Substitutions in a minibinder against a 4'-phosphopantetheinyl transferase

The target is a bacterial 4'-phosphopantetheinyl transferase domain-containing protein.

Target sequence: MALVYLRELDSATKFAIWKIEESAEELLSKLQLDDNEKERLRNLSKGKRTLHWLATRVLLRYLLQTDEYIHCPSDSNGKPYLPDYPYKVSLTHSFDYAGVMLSTKGECGMDLEIVKDKVLRIKEKFLKPNELTFISTEQEILQLYACWCAKEAVYKLQGNKGVSFLHDMTIRPFNYKAQGVMTLDLHKDGKTSTFQVYYEQFQNYMLGYAVG

Starting 66-residue binder: VFFDDDDDAIDNISDSFVRFFLQFFLGVEPSYDDFDDDISAALNKLYSRAKRTGDLPLFYYVFLDR

Predicted starting complex, target first:
């Protein structure tokens, strides 16, 4: 079974993770695609990128519980939307997994990342010095990825270009646990918006998600 | 061209890292669509910038994880 995680946060919001074990042909057989989608699929690189695109659409179809064609275009900023459904949507993928989040409460953002030590070389590029002070030395890589996924989830949720992780987003201090919540302040255009961003370890991956 | 379309390394590259570094190094407004951009073209732009600015060690560390 390719569905490996399903969470219904409430009546308005759910997400799921799909383990990609199928061939591209098997995934494609579960989908109805229009000509534009077929052209886009031909332009993707071979290998996992094709599998990621197909698996996110298969998972989306599963969550929408439909046998009909699903129209999922992108807006002028490249953010996906569902004009025929009351849901806002976020898509993500990393290595062996695809993820989809749906919400009727507002915009949502979800990010799934395989945990690698490369984040150590970039921590100062996306976290301020005062944010770095709360990062655990014992679980540094995991907490850095929790912060990364949180900023990425809010970036996807808020939908505008020109937002800097380092300058426009500030995570308030928190103690890392295998799952938890952090508070993220987004400052843009003279306003501050505050988000609760949930995170959890999922095998050797970090998952972050938020609803606006 | 440092990456071509068939390079297996492309399969293991985080779209979020590519989008982040496009904005950070090049001032390009990133797409929100995880599948929208030609990743090999984006990586080659980042490579060329890193080569020009002396940042190839960082580029290799972030993007060439085997």
């Amino acid at each position: 079974m390719a569905l490996v995680y399903l969470r219904e946060l409430d009546s308005a919001t759910k997400f799921a993770i799909w383990k990609i074990e199928e061939s591209a042909e098997e995934l494609l057989s579960k989908l109805q695609l229009d000509d534009n989608e077929k052209e886009r699929l031909r332009n993707l690189s071979k290998g996992k990128r094709t599998l990621h695109w197909l698996a996110t659409r298969v998972l989306l179809r599963y969550l929408l519980q439909t046998d009909e064609y699903i129209h999922c275009p992108s807006d002028s900023n490249g953010k996906p939307y569902l004009p025929d459904y009351p849901y806002k949507v976020s898509l993500t993928h990393s290595f062996d997994y695809a993820g989809v989040m749906l919400s009727t409460k507002g915009e949502c953002g979800m990010d799934l990342e395989i945990v690698k030590d490369k984040v150590l070389r970039i921590k100062e590029k996306f976290l301020k010095p005062n944010e770095l002070t709360f990062i655990s030395t014992e679980q540094e890589i995991l907490q850095l990825y929790a912060c990364w996924c949180a900023k990425e989830a809010v970036y996807k949720l808020q939908g505008n270009k020109g937002v800097s992780f380092l300058h426009d987003m500030t995570i308030r201090p928190f103690n890392y646990k295998a799952q938890g919540v952090m508070t993220l302040d987004l400052h843009k255009d003279g306003k501050t918006s505050t988000f609760q961003v949930y995170y959890e370890q999922f095998q050797n991956y970090m998952l972050g998600y938020a609803v606006g | 061209v440092f990456f071509d379309d068939d390079d297996d390394a492309i399969d293991n590259i985080s779209d979020s890292f590519v989008r982040f570094f496009l904005q950070f190094f090049l001032g390009v407004e990133p797409s929100y669509d995880d599948f929208d951009d030609d990743i090999s073209a984006a990586l080659n732009k980042l490579y060329s910038r890193a080569k020009r600015t002396g940042d190839l060690p960082l580029f290799y560390y972030v993007f060439l994880d085997r």

All structures and binding outcomes here are computed predictions, not assay measurements.

1. Is S14K+F17W+F21R an upgrade over the starting design? Prediction: No, it's a large downgrade, with no reliable pose. Loop residue S14 originally hydrogen-bonds to target E113, while F17 and F21 in the first helix pack around target I122. Added bulk, or positive charge near target K118 and K125, may suit this patch poorly. The starting design remains the working design.

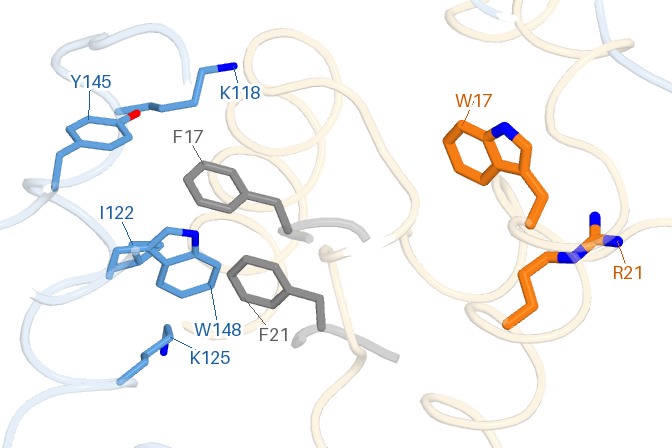
F17W and F21R overlaid on the earlier pose near target I122, K125 and W148, with old side chains gray, new ones orange and target residues blue. In every panel, a dashed line is a polar contact in that particular model; the text goes by what most predictions agree on, which may be fewer bonds.

2. Does D11Y+Q23N+F35W retain, exceed or fall short of the working design's binding? Prediction: It falls short. Y11 gains contacts with target H52, F95 and D96, but the shorter N23 loses the hydrogen bond to target V163. Loop residue F35 nestles against target H52, W53, T56 and H93, whereas W35 only grazes target R40 and the pose shifts. Tryptophan may be too large here.

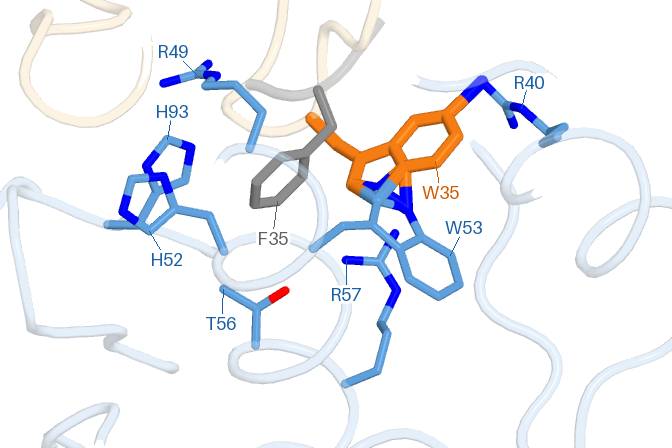
F35W with target R40, H52, W53 and H93.

3. Does D36M lose affinity for the target? Prediction: No, affinity is about preserved. Loop residue D36 only brushes target R40. M36 makes a backbone hydrogen bond to target R49, but binder D34 loses its own, which may even things out. The substitution is not kept.

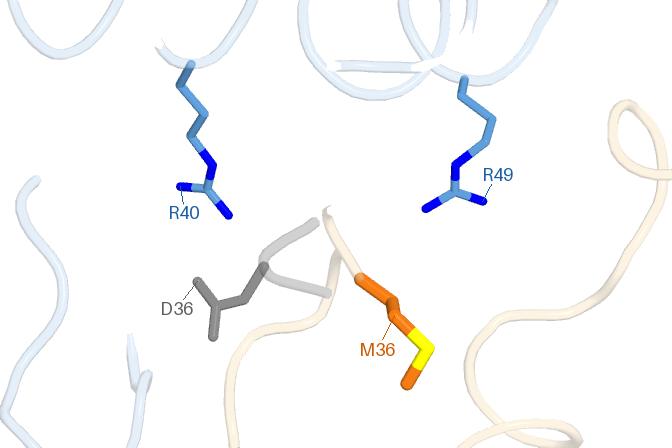
D36M with target R40 and R49.

4. What happens to binding with D33E+L58K+V62A? Prediction: It likely drops sharply, and no dependable pose emerges. In the working design, D33 forms a salt bridge with target R40, and the backbone of V62 bonds to target K118. L58, in the third helix, lies near target R121 and K125, which could repel a lysine, though the cause is unresolved.

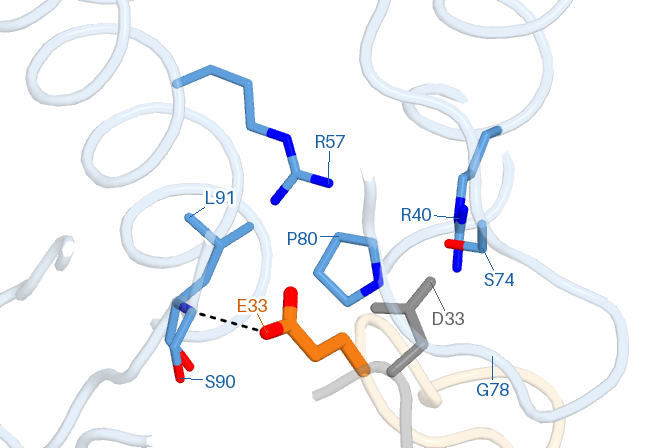
D33E with target R40, R57 and G78.

5. Is R19Q+P30A+I39V an upgrade for binding? Prediction: No, it's a severe downgrade, with the pose uncertain. Glutamine cannot reproduce the salt bridge from R19 in the first helix to target E152. Alanine may also loosen the loop at P30, and valine shortens a side chain resting on target R49.

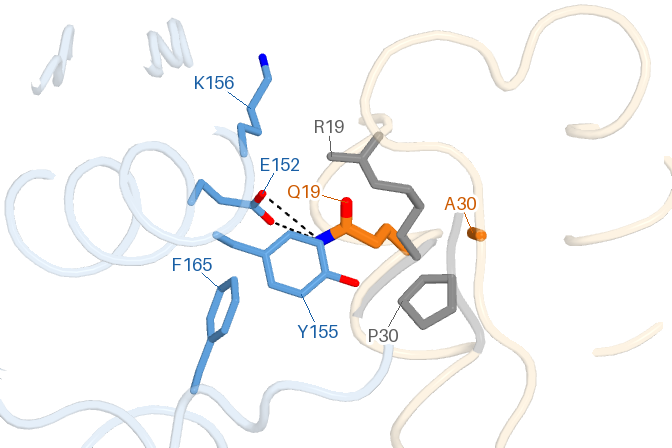
R19Q and P30A with target E152, Y155 and K156.

6. Does R19Y+F20L retain, exceed or fall short of the working design's binding? Prediction: It falls far short, without a credible pose. The charge pairing with target E152 is again removed, along with the ring that packs against target K125, F126, W148 and F165. Both variants lacking R19 fare badly, suggesting that its charge matters, although neither changes it alone.

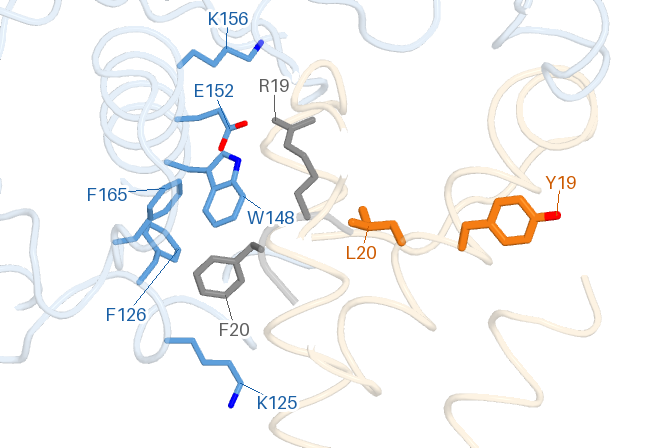
R19Y and F20L overlaid on the earlier pose near target F126, W148, E152 and F165.

7. Does F17E+F20I+F35I lose affinity? Prediction: Yes, affinity is lost. E17 gains a salt bridge to target K118 but gives up packing on target I122 and Y145. I20 no longer reaches target F126, and I35 holds no lasting contact. Broad rings seem to fill these largely nonpolar sites better.

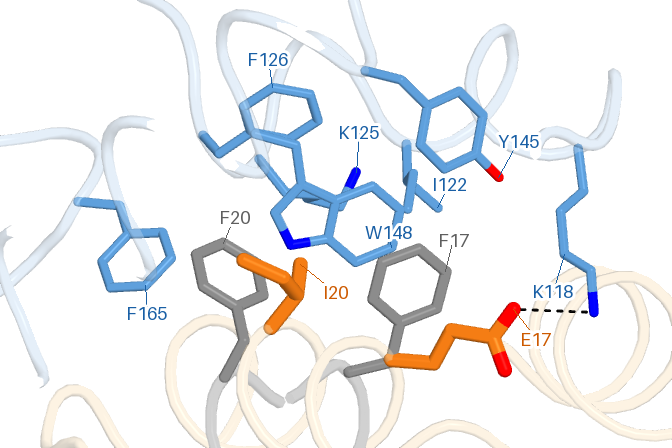
F17E and F20I with target K118, I122, F126 and W148.

8. What happens to binding with D8P+Y61E? Prediction: It likely goes up. Loop position 8 makes no stable contact before or after. In the third helix, Y61 packs on target K118 and R121 and bonds to the backbone of target D117, while E61 forms a salt bridge with R121. That pairing plausibly outweighs repulsion from D117, though proline may contribute indirectly. This becomes the working design.

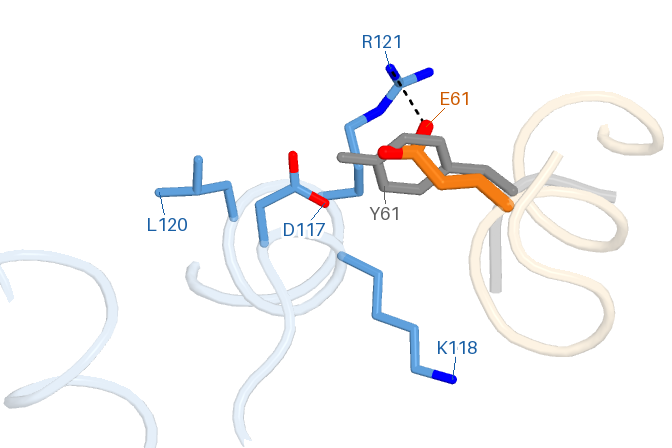
Y61E with target D117, K118 and R121.

9. Is S31L an upgrade for binding? Prediction: No, it's a sideways move. S31 skims target N77, G78 and K161, and leucine packs on K161. Resting on a flexible lysine apparently adds little, and the serine stays.

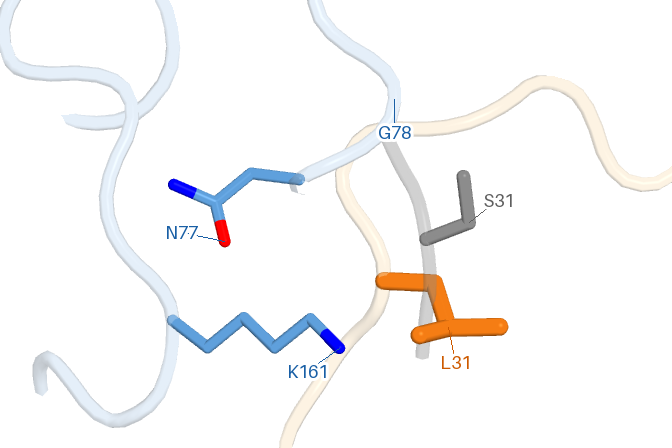
S31L with target N77, G78 and K161.

10. Does E61R+D65L retain, exceed or fall short of the working design's binding? Prediction: It falls far short. R61 still packs on target R121 but replaces a salt bridge with like charges. Near the binder's end, L65 loses the salt bridge to target K118. This basic patch appears to prefer acidic partners.

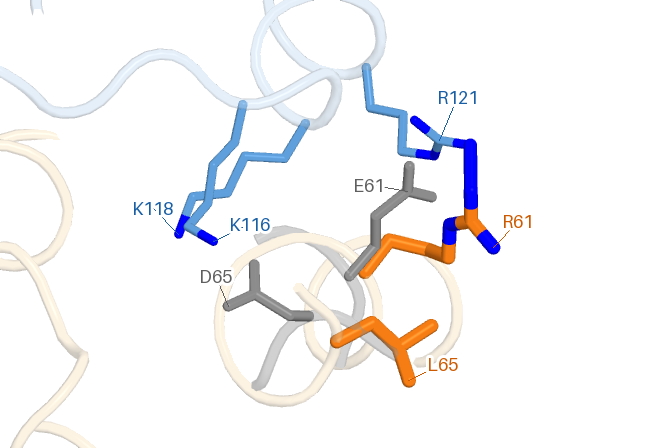
E61R and D65L with target K116, K118 and R121.

11. Does F21Y+E29Y lose affinity? Prediction: Yes, affinity is lost. Y21 keeps the packing on target I122 and K125. Y29 lies against target K161 and G162 but lacks glutamate's charge and its hydrogen bond to G162. That change, or a hydroxyl beside nonpolar I122, could be costly.

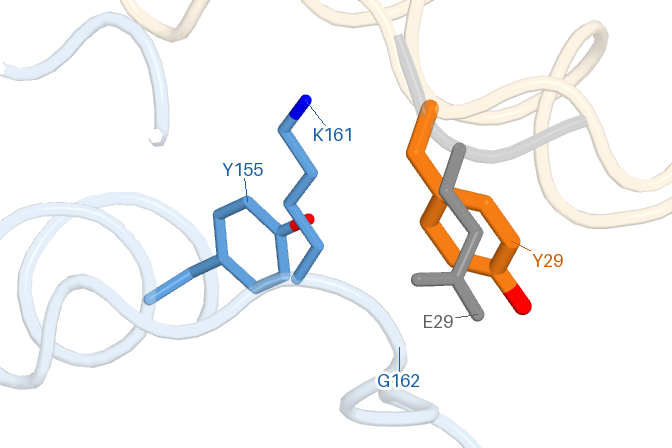
E29Y with target Y155, K161 and G162.

12. What happens to binding with D36M, now alongside P8 and E61? Prediction: It likely goes up. Here D36 packs on target L44 and forms a salt bridge with target R49, which M36 trades for a backbone hydrogen bond. Binder D37 gains a salt bridge to target R40, and F35 regains target H93. The loop may settle better in this background than in variant 3. This becomes the working design.

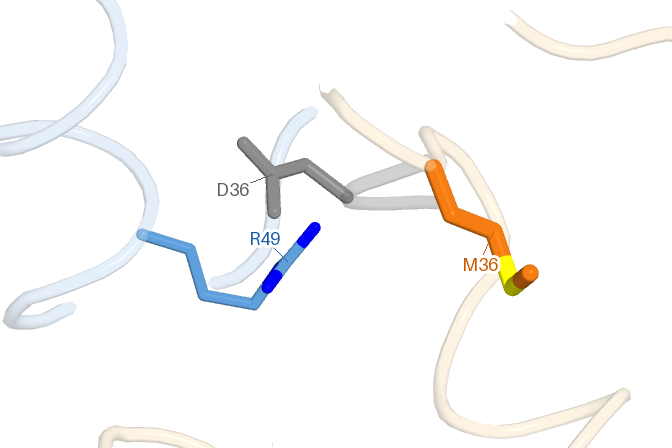
D36M beside target R49, with the old binder overlaid on the new pose.

13. Is F21R+E29S+D33V an upgrade for binding? Prediction: No, it's a major downgrade, with no trustworthy pose. E29 packs on target K161 and G162, while D33 has only glancing contacts at this stage. As in variant 1, arginine replaces the ring against target I122 and K125, making F21R a suspect, though it is never tried alone.

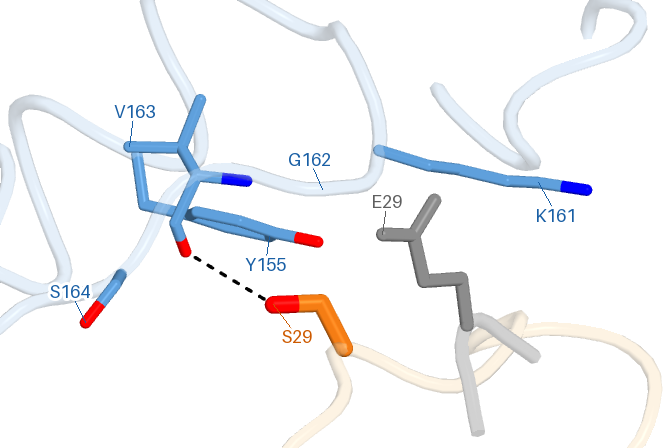
E29S with target Y155, K161 and G162.

14. Does I10L+F25Y+E29D retain, exceed or fall short of the working design's binding? Prediction: It exceeds it. In the first helix, Y25 packs on target K125, where F25 has no consistent contact, and the backbone of F35 regains a bond to target R40. Yet L10 eases away from target R49, D29 eases away from target K161, and S14 loses its bond to target E113. The contacts only partly explain the gain. This becomes the working design.

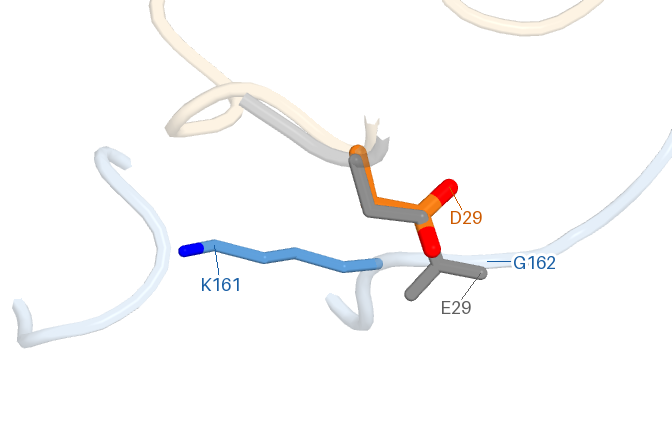
E29D with target K161 and G162.

15. Does D5E+S14P lose affinity? Prediction: Yes, affinity is lost. E5 drops the backbone hydrogen bond to target S45. P14, like serine, only grazes target E113, but proline may constrain the entry to the first helix, where R19 loses its packing on target Y155.

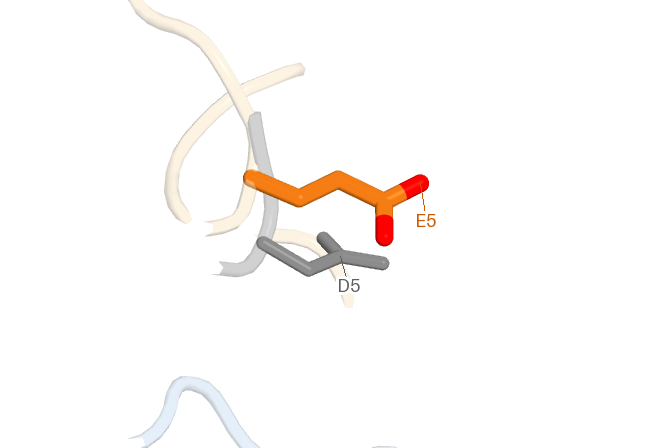
D5E, with no target residue near enough to be drawn.

16. What happens to binding with D5E+I13V? Prediction: It likely stays put. E5 keeps the backbone bond to target S45 this time, and the smaller V13 loosens contact with target R49. This points toward S14P as the liability in variant 15. Neither substitution is kept.

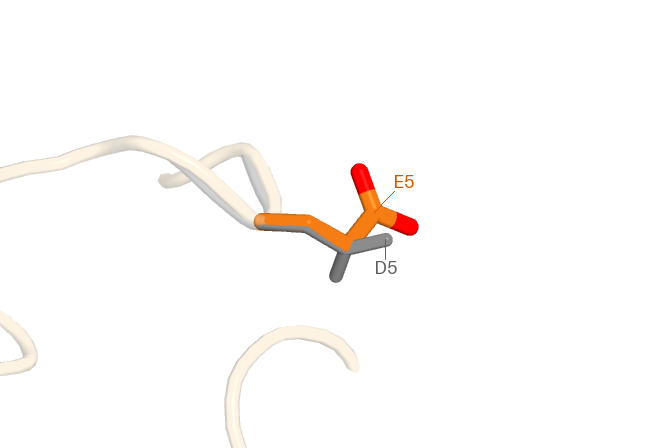
D5E, with no target residue within drawing range.

17. Is D29T+S31G+D33P an upgrade for binding? Prediction: No, it's a sideways move. T29 packs on target G162, which D29 only brushes. G31 and P33 have no lasting contacts, so the salt bridge from D33 to target R40 disappears. A new hydrogen bond from binder Q23 to target G162 may compensate.

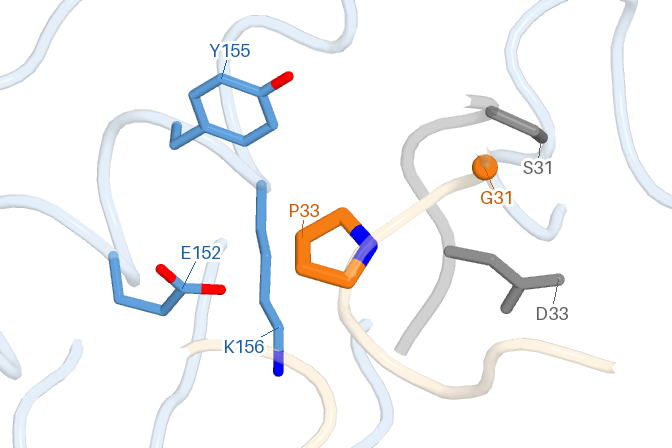
S31G and D33P near target E152, Y155 and K156, with the old binder overlaid on the new pose.

The best design is variant 14, carrying D8P+I10L+F25Y+E29D+D36M+Y61E. It is predicted to bind far better than the start, with a confidently modelled interface.

Final sequence: VFFDDDDPALDNISDSFVRFFLQFYLGVDPSYDDFMDDISAALNKLYSRAKRTGDLPLFYEVFLDR

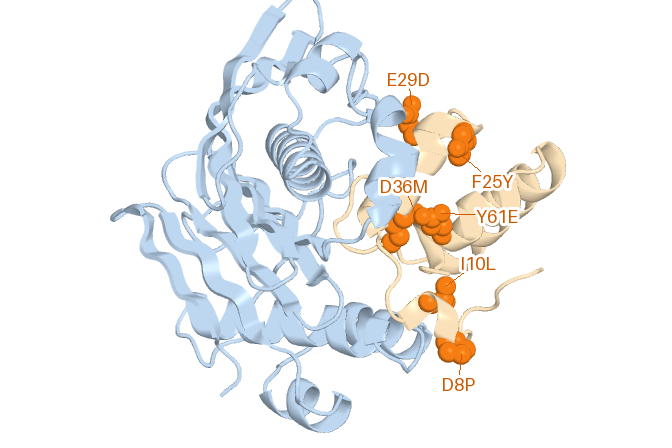
The final complex, with the target pale blue, the binder pale orange and side chains that differ from the start as orange spheres.

What does this target want from a binder? The predictions favor phenylalanine at binder positions 17, 20 and 21, covering target I122, F126, W148 and F165, and at 35, against target L44, W53 and H93. They also favor complementary charges: binder R19 for target E152, and binder E61 and D65 for target R121 and K118. Binder D15, S16 and Y32 engage target R49, E113 and N77 respectively, but are never varied. Binder Y25 belongs to a favored combination, and the benefit of M36 depends on its background. Positions 5, 13, 31 and 33 tolerate some change.

The predictions disfavor variants that put positive charge at binder positions 21, 58 or 61, remove R19, resize the interface rings or place proline at 14. Because these substitutions come in groups, their individual effects remain inferences.